The starting design is a 65-residue minibinder that lays two helices and a C-terminal tail against dihydrofolate reductase.

Target sequence: MSRILNCIVAVCPDMGIGKNGNLPWHPIRLSNELKHFQKMTMTPSDEGKKNVVIMGRKTWFSIPAAHRPLKNRINIVLSRELKTAPEGAHYLASDFSSALHLLDSGELEKLVDQVWIIGGSSLYKEVMERSGHRRLFVTRILKQFDCDTFIPNFDMDKYKLLPEFPGVPVGLQEDNGVQYLFEVYESIKH

Starting binder sequence: EEIDYEEFFKEWDEFYQMYYEKFISGDGDPNSDEYKEQSREYDEYVKVYYEYYGEDDDDYFFRFR

In silico complex, binder last:
């Protein structure tokens, strides 16, 4: 009925998601974790459609220009300050509600499958606190790294942990000496 | 060419902090000539990074900002 809003995020044990504009484990590369991000955000359930990624301006400009836009996905950048979509971006919206309106009207309505929210911290918090149908794809990094940017803990009155989800590996994962788990949470009321 | 990767990662971290503070977190103009030059340099660091890890064709970006 309503559109599902999918957040995808990797967190340290303290819910940290960043340090000085990098991932907390930088320069360690979590190769399979990054491939998981790409696979989940890029693969529509309807072959005839494309997924959307929605991100803040800071997230957009953190992507190297040669890797923008994120391939095979419709890239929407949120900014109140930019007047036109930044080079390579497909759309600009002034805020998250405007981005949703764009997706639900005009030519995009029939072309878009899944909607993925990919950062940053203020956008994650906004979506996590909205009503409606939401899923949280959370990678739990099991080692603590120094962090300066965080997201809130999940409210277990609002979200339930799913025992499994299609395409999401179950059990302990490890890349380059860093262990992690994939979790999927789903909103209880939508 | 032989790359000193220890020095490479140090240089990259220094470059990225300046780039982050100016153009991601700061007021730097993404239409300026300075931004375009710094963005090309960022792309060059990322190429060497992929060579070090033997990877390609993934989403390199600093998630969750």
């Amino acid at each position: 009925m309503s559109r599902i809003l999918n957040c995808i995020v990797a967190v340290c044990p303290d819910m940290g998601i960043g340090k000085n504009g990098n991932l907390p484990w930088h320069p360690i590369r979590l190769s399979n974790e990054l491939k998981h991000f790409q696979k989940m955000t890029m693969t529509p359930s309807d072959e005839g459609k494309k997924n959307v990624v929605i991100m803040g301006r800071k997230t957009w400009f953190s992507i190297p220009a040669a890797h923008r836009p994120l391939k095979n996905r419709i890239n929407i950048v949120l900014s109140r300050e930019l007047k036109t979509a930044p080079e390579g971006a497909h759309y600009l919206a002034s805020d998250f509600s405007s981005a949703l309106h764009l997706l639900d009207s005009g030519e995009l309505e029939k072309l878009v499958d899944q909607v993925w929210i990919i950062g940053g911290s203020s956008l994650y918090k906004e979506v996590m606190e909205r009503s409606g149908h939401r899923r949280l794809f959370v990678t739990r990094i099991l080692k603590q790294f120094d962090c300066d940017t965080f997201i809130p803990n999940f409210d277990m009155d609002k979200y339930k942990l799913l025992p499994e989800f299609p395409g999401v590996p179950v059990g302990l994962q490890e890349d380059n000496g860093v262990q992690y788990l994939f979790e999927v949470y789903e909103s209880i009321k939508h | 060419e032989e790359i000193d990767y220890e020095e490479f990662f140090k240089e990259w971290d220094e470059f990225y902090q300046m780039y982050y503070e100016k153009f991601i977190s700061g007021d730097g103009d993404p239409n300026s000539d300075e931004y375009k030059e710094q963005s090309r340099e960022y792309d060059e660091y990322v190429k060497v990074y992929y060579e070090y890890y033997g990877e390609d064709d993934d989403d390199y970006f600093f998630r969750f900002r």

Helix 1 meets the target loop around G21 and reaches target K58, F61 and S62. Helix 2 runs past target P64–R68 toward R29, while the tail lies against target F37, L70 and R73. All structures and changes in binding described here are computational predictions, untested by experiment. Each variant is made from, and compared with, the incumbent, the best design so far. Replacements always refer to binder residues.

## Variant 1: F9L and Y35D

Combining F9L with Y35D gives a much poorer predicted binder, and both are discarded. No reliable bound arrangement emerges. In the incumbent, binder F9 has no consistent partner, whereas Y35 in helix 2 rests on target F61 and hydrogen-bonds to target R68. Aspartate probably cannot replace that aromatic surface, although F9L may also contribute.

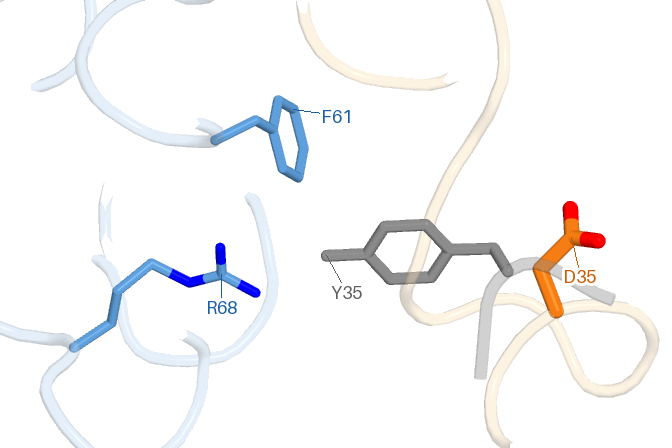
Y35D beside target F61 and R68, with the old side chain in gray, the new one in orange and target residues in blue. Here and below, any dashes link polar atoms that lie close in one sampled model; the discussion ignores those that don't recur across predictions.

## Variant 2: D59S and R65S

The tail replacements D59S and R65S make a poorer predicted binder. Binder D59 had lain against target F37 and Q38 and formed a salt bridge with R73; serine only grazes Q38. Position 65 trades target G21 for T149, and binder D13 loses its hydrogen bond to target H26. The missing charge pair is one plausible cause.

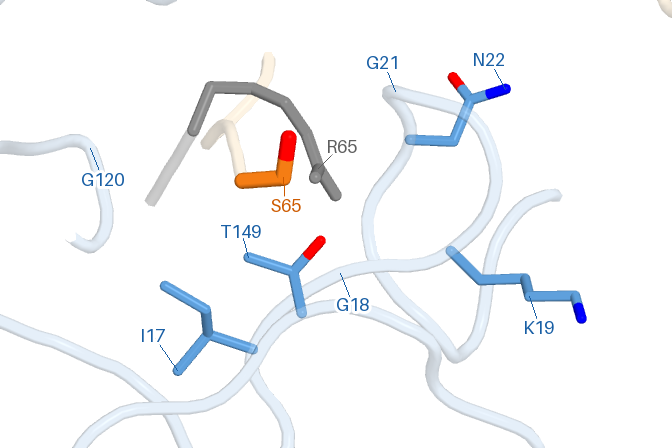
R65S near target G21, G120 and T149.

## Variant 3: E55L and D59S

E55L with D59S also yields a poorer predicted binder. Leucine in the tail touches target R29 but cannot reproduce the glutamate's hydrogen bond to target S31. Serine again gives up the salt bridge to target R73, which suggests that the aspartate matters, though neither variant isolates it.

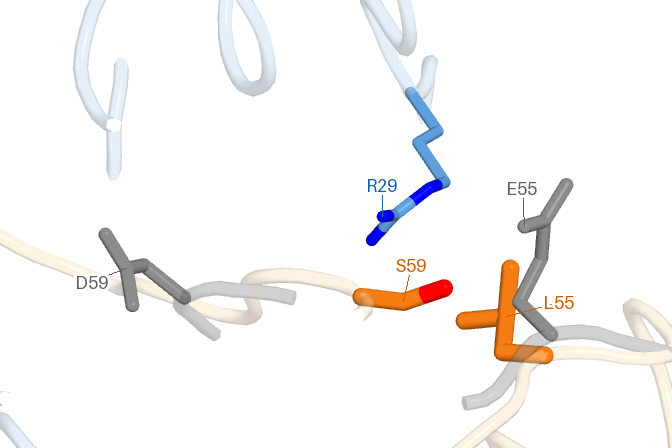
E55L and D59S with target R29, the old binder superimposed on the new pose.

## Variant 4: D13Y and Y49P

With D13Y and Y49P, the design is a far poorer predicted binder, so the starting design remains the incumbent. The variant cannot be placed reliably on the target. Binder D13 had hydrogen-bonded to target H26, and binder Y49 to target R29. Proline lacks a backbone amide hydrogen and may also distort helix 2.

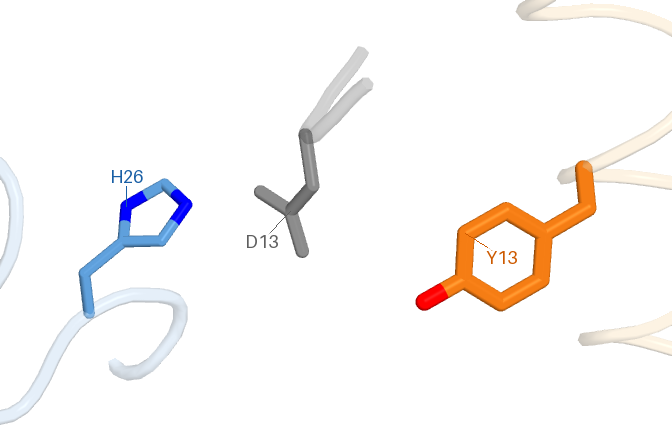
D13Y beside target H26, with the variant superimposed on the earlier pose.

## Variant 5: P30V and N31Y

P30V and N31Y, in the loop between the helices, produce a better predicted binder that becomes the incumbent. Valine keeps the proline's contact with target F61. Where asparagine had no lasting partner, tyrosine lies against target L82 and hydrogen-bonds to the backbone of K83 and T84. Its longer reach probably explains the gain, although the replacements were not tested separately.

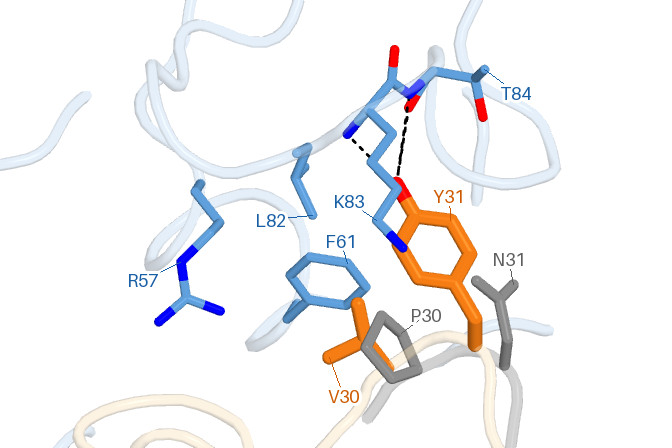
P30V and N31Y with target R57, F61, L82, K83 and T84.

## Variant 6: Y19R and F61M

A much poorer predicted binder results from Y19R and F61M. In helix 1, Y19 had hydrogen-bonded to the backbone of target F61; arginine instead brings a positive charge near target R68, where repulsion is likely. Binder Y31 and Y42 also lose hydrogen bonds. The binder's own F61 only brushes target L34 in this incumbent, and methionine is similarly loose, so those contacts explain little.

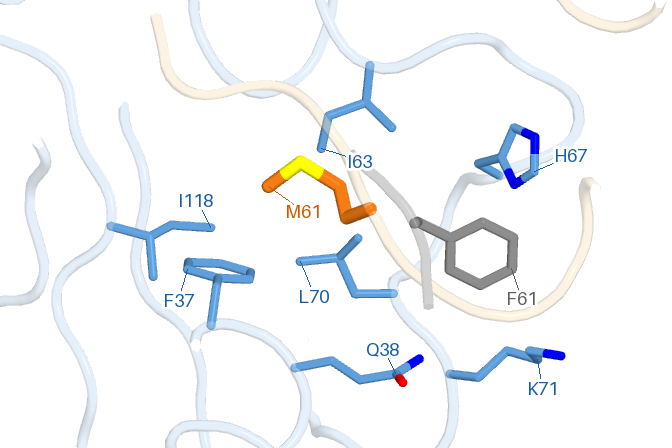
Binder F61M among target F37, Q38, I63, H67 and L70.

## Variant 7: Y35M and R65K

Y35M together with R65K gives a poorer predicted binder. Methionine still covers target F61 but has no hydroxyl to bond with target R68. At the tail's end, arginine had sat near the like charge of target K58, whereas lysine makes a main-chain hydrogen bond with the backbone of target G120. That exchange looks helpful, making position 35 the likelier source of the loss.

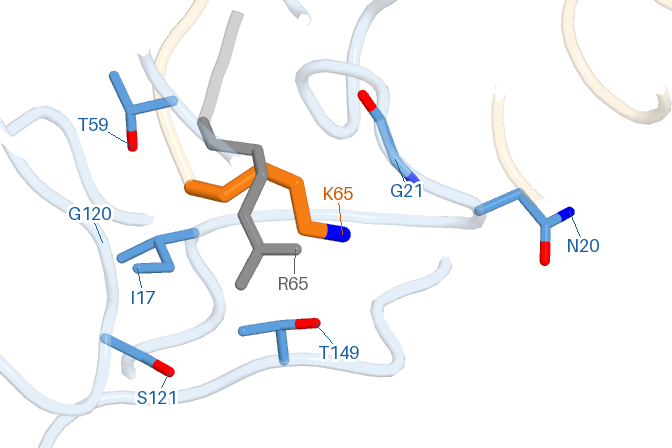
R65K near target I17, G21, T59 and G120.

## Variant 8: Y20W and I24L

Introducing Y20W and I24L into helix 1 leaves a poorer predicted binder, and variant 5 stays the incumbent. Tryptophan retains contact with target N20 and G21 and adds K58. Leucine keeps the backbone hydrogen bond to target R57 but no longer touches K58, while binder Y31 loses its bond to target K83. The altered shapes may shift how the helix sits.

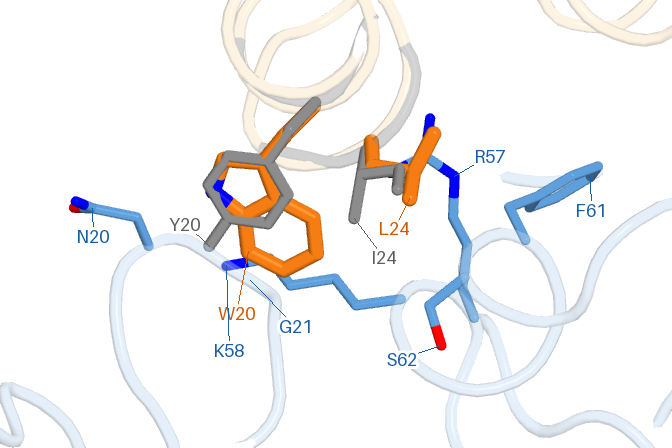
Y20W and I24L with target N20, G21, R57, K58, F61 and S62.

## Variant 9: S25E and Y49E

The design carrying S25E and Y49E is a better predicted binder, and both replacements are carried forward. In helix 1, serine had scarcely reached target K58, while glutamate forms a salt bridge with it. In helix 2, E49 preserves the tyrosine's packing against target R29 and adds a salt bridge. Binder D58 also pairs with target K71. Together, these charge pairs appear to outweigh contacts lost at target H26 and P27.

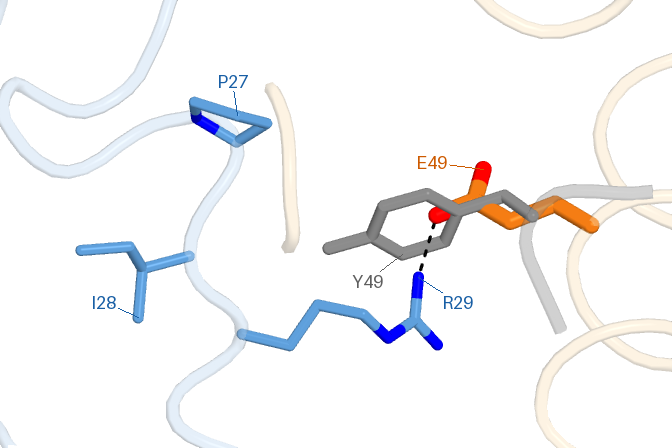
Y49E beside target P27, I28 and R29.

## Variant 10: D43M and V46T

In helix 2, D43M and V46T make a far poorer predicted binder. Aspartate had accepted hydrogen bonds from the backbone of target A65 and A66; methionine merely touches A66. Threonine keeps the valine's contact with target P64, but the tail loses its salt bridge to target R73. Leaving backbone amides without a polar partner is a likely cost.

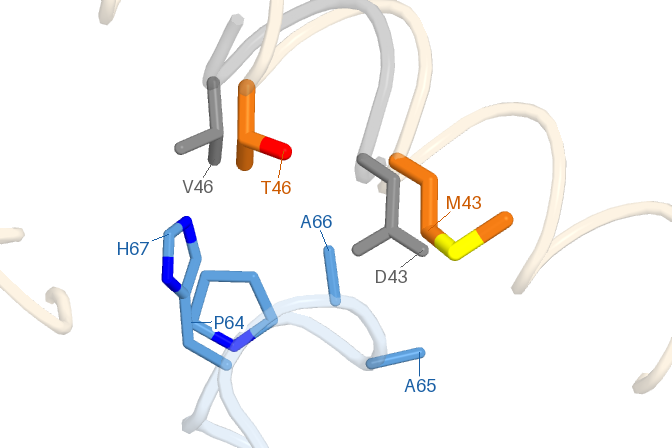
D43M and V46T against target P64, A65, A66 and H67.

## Variant 11: E49K and F61L

Pairing E49K with F61L gives a much poorer predicted binder. Neither new side chain holds a steady contact. Lysine reverses the charge that complemented target R29, while leucine gives up the phenylalanine's fit among target L34, F37, I63 and L70. Either loss could account for the decline.

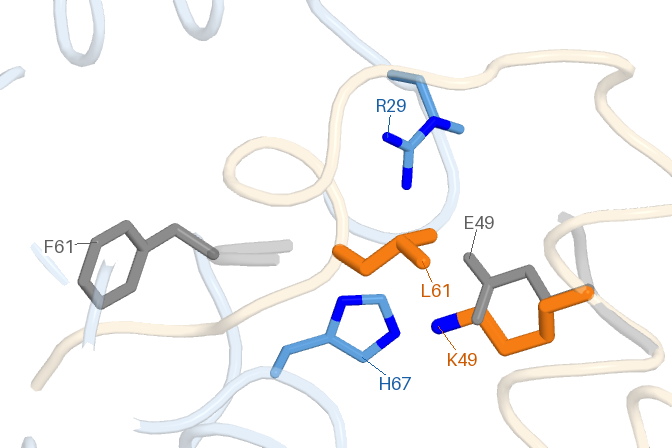
E49K and F61L with target R29 and H67, the old binder superimposed on the new pose.

## Variant 12: D43L and R65L

D43L and R65L likewise produce a far poorer predicted binder. Binder L43 touches target A66, but its side chain cannot accept hydrogen bonds. Binder R65 was only loosely engaged, and its replacement settles against target G21, so position 43 seems the more probable cause.

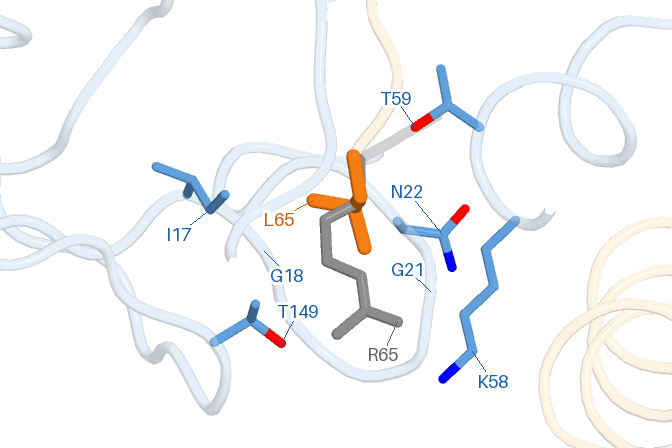
R65L near target I17, G21, K58 and T59.

## Variant 13: F61D and R63A

Changing the tail through F61D and R63A yields a much poorer predicted binder. Aspartate loses target L34 and I63, hydrogen-bonds to Q38 and pairs with R73, while binder D59 loses its own bridge to that arginine. Alanine exchanges a hydrogen bond to target N22 for contact with L34. Relocating a salt bridge probably does little to offset the lost aromatic packing.

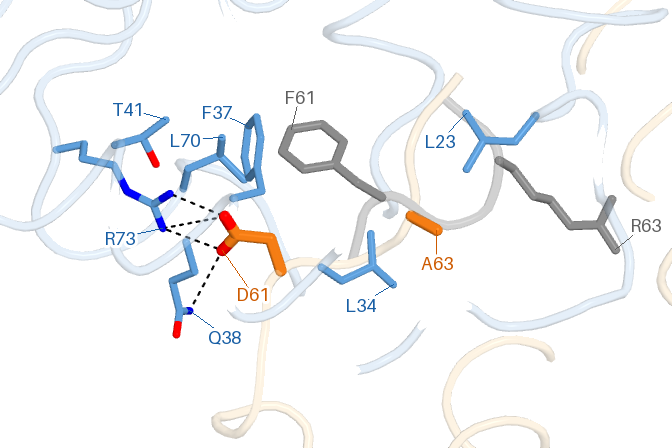
F61D and R63A with target L34, F37, Q38, L70 and R73, the old binder superimposed on the new pose.

## Variant 14: D43V and Y53D

The variant with D43V and Y53D is a far poorer predicted binder. Valine lies against target P64, A65 and A66 without the aspartate's hydrogen bonds. Binder D53 gains a salt bridge to target R29, but binder E55 loses one. Every nonpolar replacement at position 43 accompanies a large decline, which points to the backbone hydrogen bonds, although each came with another change.

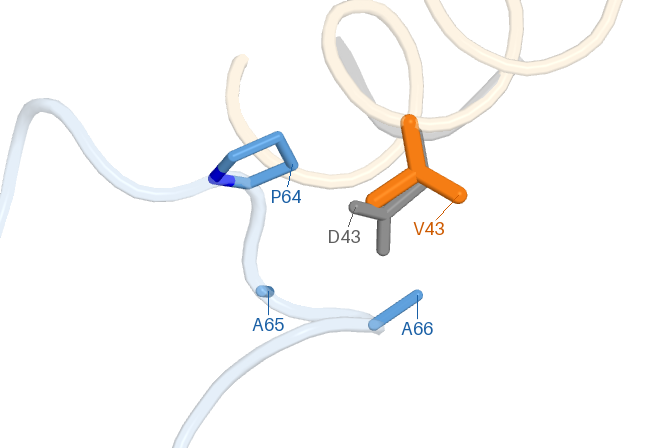
D43V against target P64, A65 and A66.

## Variant 15: I24M and Y60R

I24M and Y60R give a poorer predicted binder and are not kept. Methionine preserves the isoleucine's contacts. In the tail, tyrosine had rested on target P64 and H67, whereas arginine moves to target S31, L34 and K35. Lost ring packing and repulsion from that lysine may both contribute.

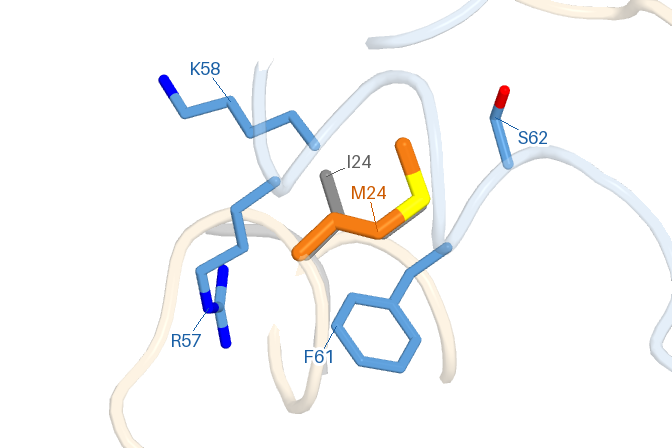
I24M with target R57, K58, F61 and S62.

## The resulting design

Variant 9 is the best design overall, carrying S25E, P30V, N31Y and Y49E. It is a far better predicted binder than the starting design, and its interface is modelled with confidence.

Final binder sequence: EEIDYEEFFKEWDEFYQMYYEKFIEGDGDVYSDEYKEQSREYDEYVKVEYEYYGEDDDDYFFRFR

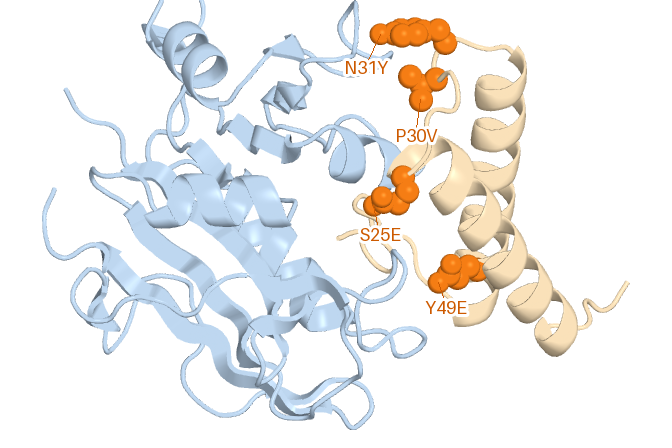
The whole final complex, with the target in pale blue, the binder in pale orange and side chains that differ from the start as orange spheres.

The predictions favor acidic side chains facing this target's basic residues: binder E25 at target K58, E49 and E55 at target R29, and D58 and D59 at target K71 and R73. They also favor a short hydrogen-bond acceptor, binder D43, against the backbone of target A65 and A66.

Packing appears best served by binder I24 and V30 against target F61, binder Y20 against target N20 and G21, binder Y60 against target P64 and H67, and binder F61 in the hydrophobic patch around target L34 and L70. Tyrosines at binder positions 19, 31 and 35 offer both reach and hydrogen bonding.

Because replacements came in pairs, these individual preferences remain inferences. Taken together, the predictions argue against nonpolar residues at binder position 43, serine at 59, loss of the rings at 35 and 61, proline within helix 2, and positive charge near target R29, K35 or R68.